Student: A cysteine, the second of an adjacent pair, sits on a strand at this site of L-dopachrome isomerase from Cyanophyceae. How does the minibinder meet it?

The target is: MPLIKLQTPLKPEPAAVEALLKSLSAALAKQVGKLEAYVMTAFEGGIPMTFAGSGDPCCYVEIKIDTPTA

The starting binder is: DSSLRITLFIKLTEEDDDSFKVTALVNIYDENTGTRKEMTMEAKVKKKDGKEPSFFKAIYSLIVFALKLIPDPEDFKPEDLQSFLYFLALLQ

Tutor: That is target C59. The binder's first strand pairs with the target backbone from P57 to T67, while its first helix covers C59 and nearby hydrophobic side chains. Every structure and outcome here is computed, with no measurement behind it. Each round makes substitutions in the parent, the best binder so far.

Student: The first round is N32->Q/I63->Y. Binder N32 grazes target T69, and binder I63 rests against target L6, L24 and V61.

Tutor: The pair is predicted to be neutral, so the parent stays. Q32 finds no lasting partner. Y63 meets target I4, L24 and I63 and hydrogen-bonds to the L24 backbone, but binder Y60 loses target L20 and L24. Gains and losses may cancel.

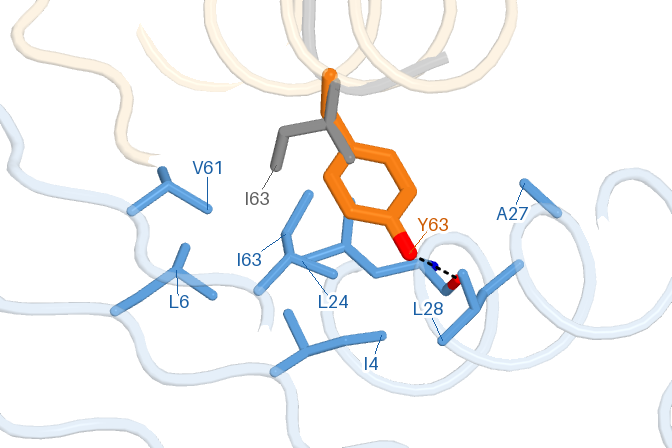
Binder I63->Y near target L6, L24 and V61, with the old side chain gray, the new one orange and target residues blue. Dashes in these pictures mark polar contacts in a single prediction; some don't hold up in repeat predictions, and the text doesn't count them.

Student: What about L8->I/I63->V? Binder L8 both pairs with target V61 and leans on it.

Tutor: The calculation has no real preference, and the parent stands. I8 retains only the backbone bond, while V63 holds target L24 and V61 without L6.

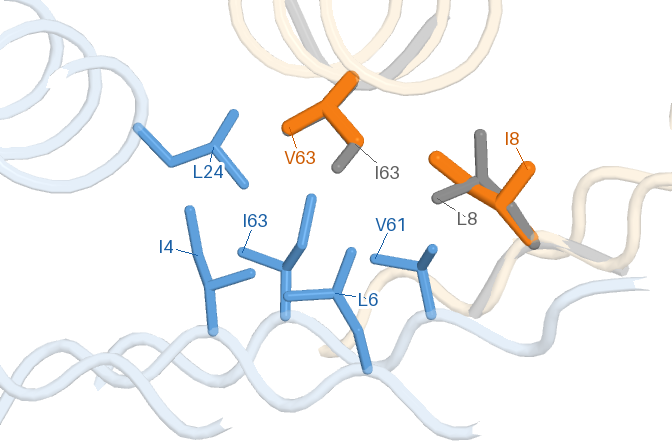
Binder L8->I/I63->V beside target L6, L24, V61 and I63.

Student: And I63->T alone, in that same hydrophobic patch?

Tutor: Again predicted binding is about level, so it is not kept. T63 touches target I4, L24 and V61. This position seems tolerant of size and some polarity.

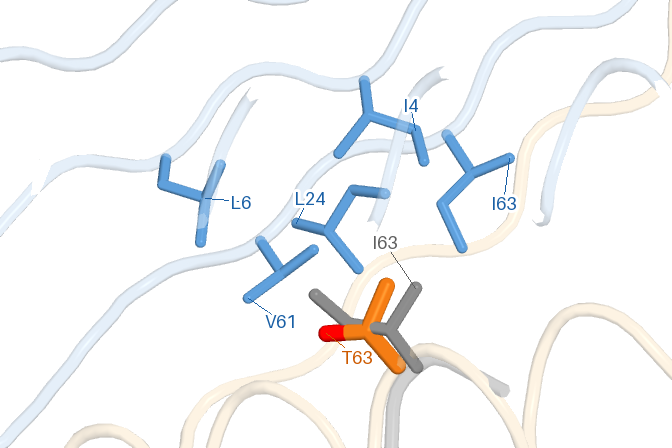
Binder I63->T among target I4, L6, L24 and V61.

Student: Next is D1->S/T13->S. Binder D1 brushes target T67 and T69, and T13 brushes target D56.

Tutor: This is predicted to boost binding and becomes the parent. Both serines remain peripheral. Binder S3 gains target D66, but other contacts disappear, including binder L12's backbone bond to target P57. Removing a negative charge near D66 might help, though neither substitution is isolated.

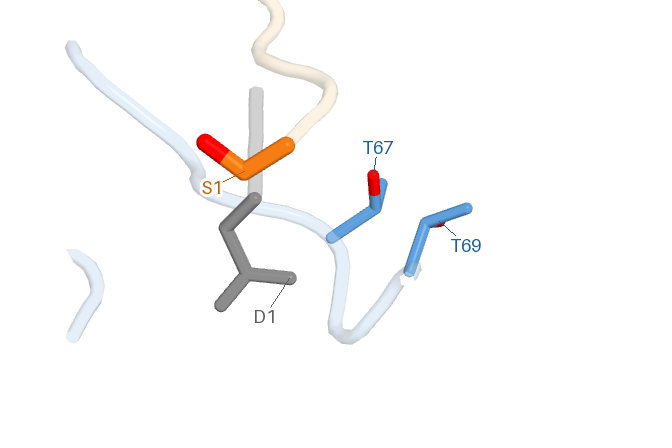
Binder D1->S near target T67 and T69.

Student: Now Y60->R/I70->L. Binder Y60 lies on target L20 and L24, and I70 on target Q31, V32 and I65.

Tutor: By the model, this is less likely to bind and is dropped. R60 keeps target L20 and hydrogen-bonds to S23 but loses L24, while L70 retains only I65. Either loss of packing could be responsible.

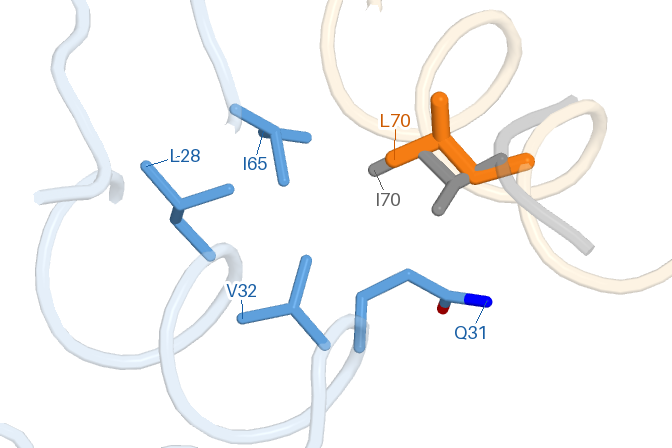
Binder I70->L beside target Q31, V32 and I65.

Student: How does I6->Y/F55->L fare? Binder I6 pairs with and rests on target I63, and F55 covers target L10, C58 and C59.

Tutor: The calculation disfavors it, leaving the parent in place. Y6 preserves the old contacts, and L55 trades target C59 for P57. Leucine may cover the cysteine less well than a ring, but the bulkier Y6 could also contribute.

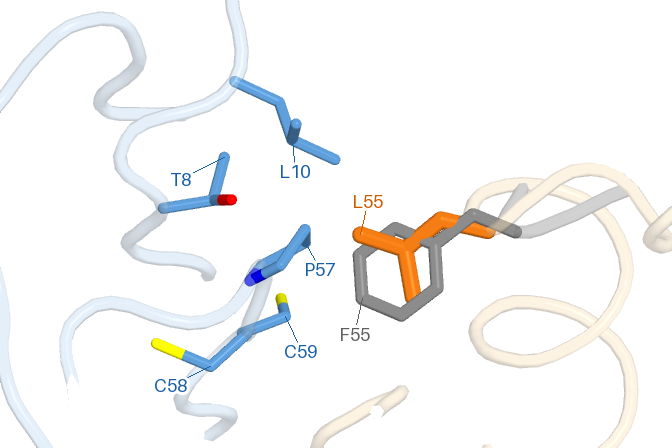
Binder F55->L near target L10, P57, C58 and C59.

Student: Then I10->E, where the binder backbone bonds to target C59?

Tutor: It is predicted to diminish binding sharply and is discarded. The bond survives, but binder F55, I63 and I70 lose target C58, L6 and Q31, respectively. A carboxylate in these nonpolar surroundings is probably costly to bury and may unsettle the helix.

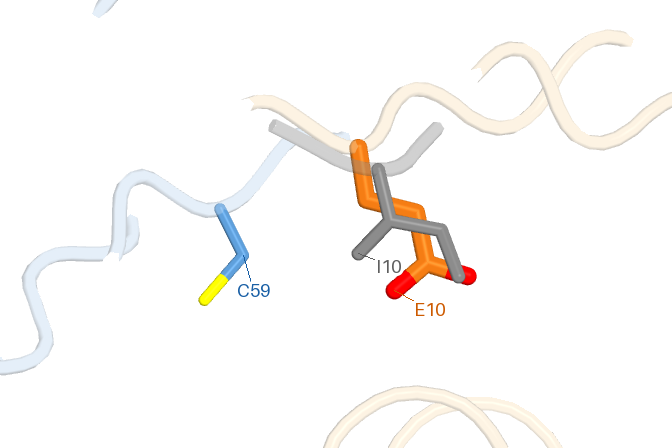
Binder I10->E next to target C59.

Student: Consider S2->T/K11->Y. Binder S2 hydrogen-bonds with target T67, and K11 touches target D56.

Tutor: The predicted effect is neutral, so neither is adopted. T2 loses the T67 bonds and only skims target I65 and D66, while Y11 meets target F51 instead of D56. The aromatic contact may offset those losses.

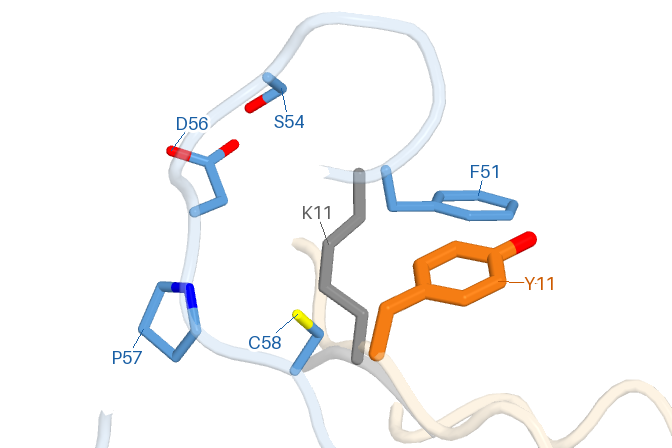
Binder K11->Y near target F51 and D56.

Student: What of S1->L/L67->V? Binder S1 is at the fringe by target T67 and T69, while L67 sits against target A27, L28 and I63.

Tutor: The pair is predicted to be deleterious and is set aside. L1 stays marginal. V67 touches target L28 and Q31, losing A27 and I63. Valine's shorter reach and poorer fit in helices are plausible causes, though untested separately.

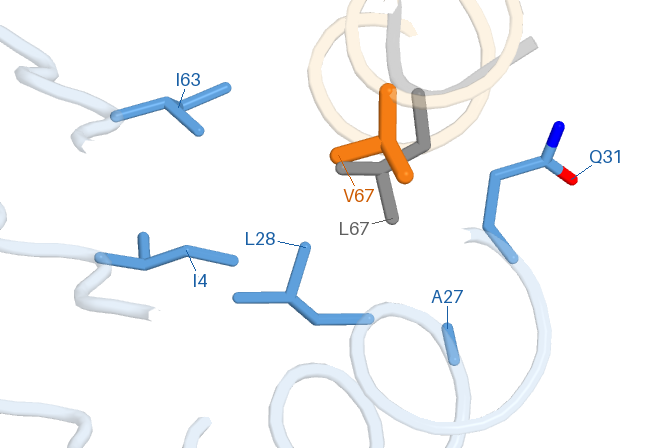
Binder L67->V among target A27, L28, Q31 and I63.

Student: Next comes T7->K. In the parent, binder T7 contacts target Y60.

Tutor: The calculation favors it, making it the new parent. K7 reaches both target Y60 and E62. A longer side chain probably covers this face of the strand better, and its charge may suit the glutamate.

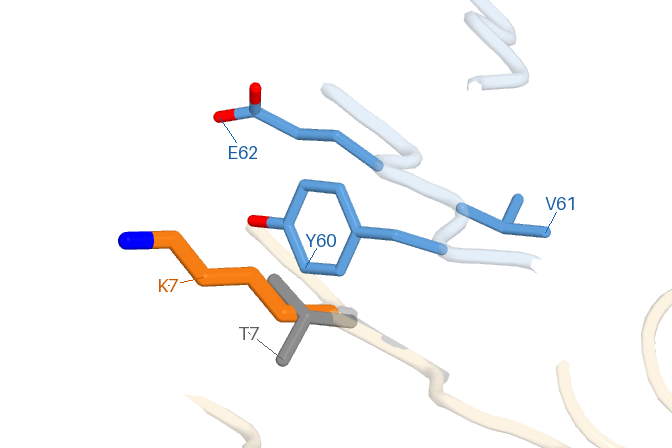
Binder T7->K beside target Y60 and E62.

Student: And S2->I/L8->I, at the binder positions paired with target T67 and V61?

Tutor: Predicted binding is diminished, so the parent holds. Both backbone pairings persist and I2 adds target I65, but I8 lacks side-chain contact with V61, and binder K7 loses target E62. The cost cannot yet be assigned.

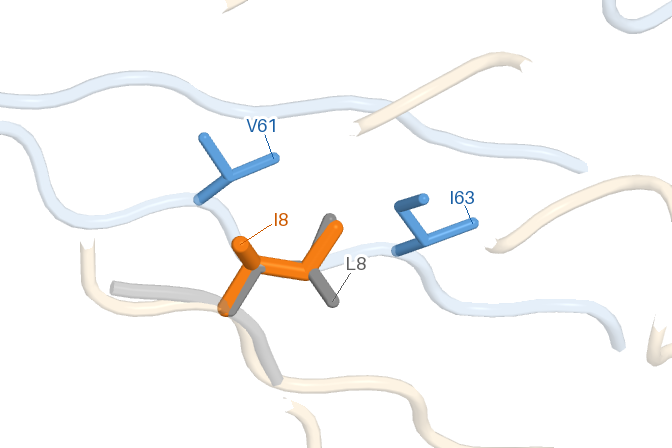
Binder L8->I near target V61 and I63.

Student: What if L8->I comes alone, replacing the leucine that leans on target V61?

Tutor: That is also less likely to bind, by the model, and is not retained. The V61 packing goes again, despite gains elsewhere. Isoleucine branches closer to the backbone and apparently fits less well, although this substitution was neutral in the calculation alongside I63->V on an earlier parent.

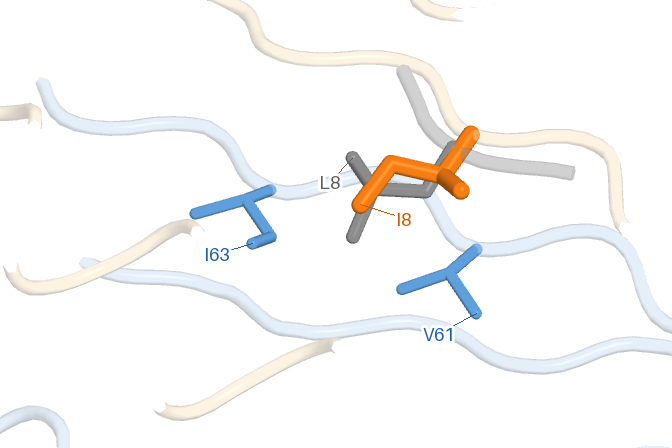
Binder L8->I alone, beside target V61 and I63.

Student: Now L8->I/F9->W, where binder F9 touches target F51 and C58.

Tutor: This is disfavored by the calculation and left behind. W9 meets target F51 and Y60, while I8 again makes only its backbone bond. The larger ring does not appear to compensate.

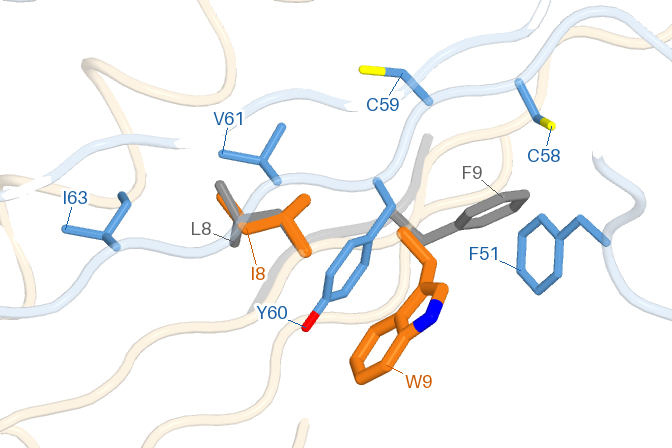
Binder L8->I/F9->W near target F51, C58, Y60 and V61.

Student: How about K7->Y/L12->M? Binder K7 spans target Y60 and E62, and L12 scarcely reaches target P57.

Tutor: Together they are predicted to be beneficial and become the parent. Y7 keeps both partners, and M12 remains marginal. Binder R5, previously near the like-charged target K64, now forms a salt bridge with target D66 and bonds to the I65 backbone. That rearrangement may explain the gain, and it suggests position 7 needs reach more than charge.

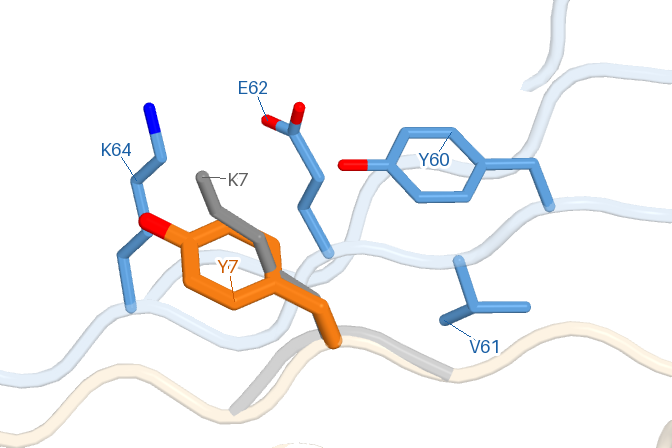
Binder K7->Y beside target Y60, E62 and K64.

Student: Then S2->I by itself, where the serine pairs with target T67?

Tutor: It is predicted to be strongly deleterious, so serine stays. I2 keeps the pairing and touches target I65, while binder L4 loses its packing there and R5 its bond to that backbone. Isoleucine may displace better contacts, but these changes hardly explain so large a drop.

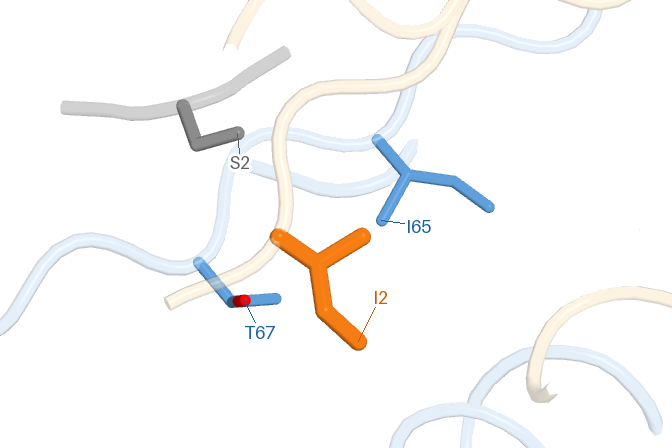
Binder S2->I near target I65 and T67, with the old binder overlaid on the new pose.

Student: And L8->I/V64->L? Binder L8 still rests on target V61, while V64 has no consistent partner.

Tutor: The model rates this less likely to bind, and the parent remains. L64 only grazes target L24 and A27, seemingly too little to repay I8's lost packing against V61.

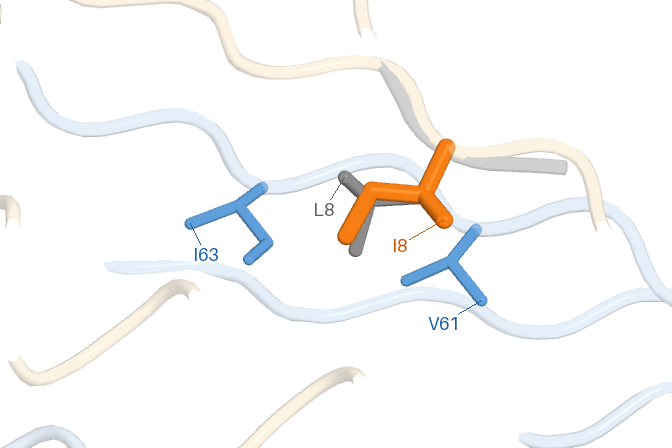
Binder L8->I close to target V61 and I63.

Student: What does Y60->E do to the binder ring lying over target L20 and L24?

Tutor: It is predicted to diminish binding greatly and is rejected. Like arginine earlier, E60 keeps target L20, bonds to S23 and loses L24. A charged group with a hydrogen bond seems a poor exchange for a ring covering the leucines.

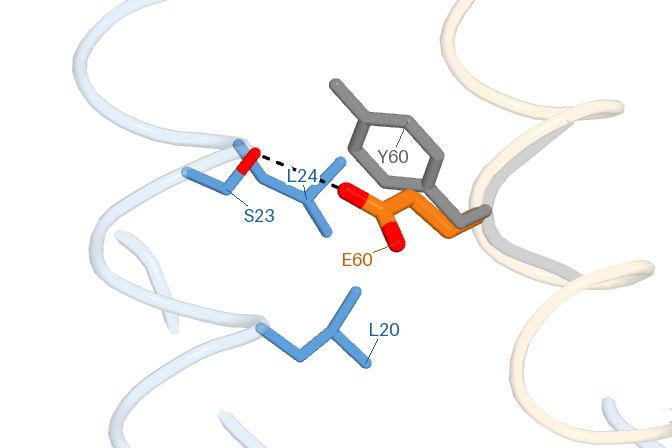
Binder Y60->E near target L20, S23 and L24.

Student: Which design comes out best overall?

Tutor: The one carrying D1->S/T7->Y/L12->M/T13->S. It has a confidently modelled interface and is predicted to be far more likely to bind than the start.

Its sequence is: SSSLRIYLFIKMSEEDDDSFKVTALVNIYDENTGTRKEMTMEAKVKKKDGKEPSFFKAIYSLIVFALKLIPDPEDFKPEDLQSFLYFLALLQ

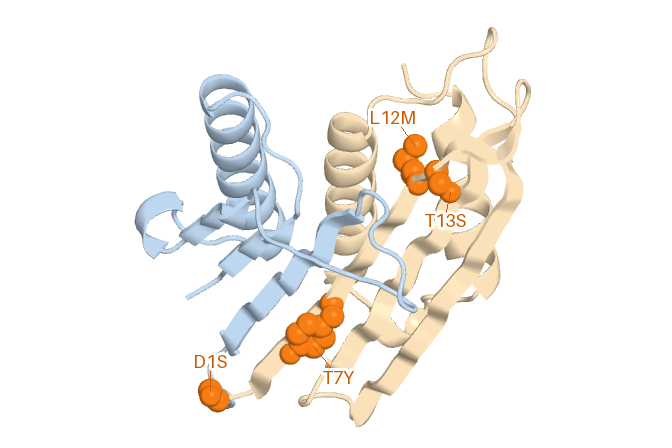
The final complex, with the target pale blue, the binder pale orange and side chains changed from the start as orange spheres.

Student: So what does this target want from a binder?

Tutor: The predictions favor a strand whose positions 2, 4, 6, 8 and 10 pair with target T67, I65, I63, V61 and C59. On that binder strand, they favor serine at 2, leucine at 8, a nonpolar residue at 10, a long side chain at 7 over target Y60 and E62, and probably R5 toward target D66.

On the binder helix, F55 and F56 cover the target around C59 and L20, and Y60 covers L20 and L24. L67 and I70 also seem worth keeping, though each was changed only in a pair, while position 63 is forgiving. The calculations argue against isoleucine at binder positions 2 and 8, and against glutamate at 10 or 60, even where hydrogen bonds survive or appear.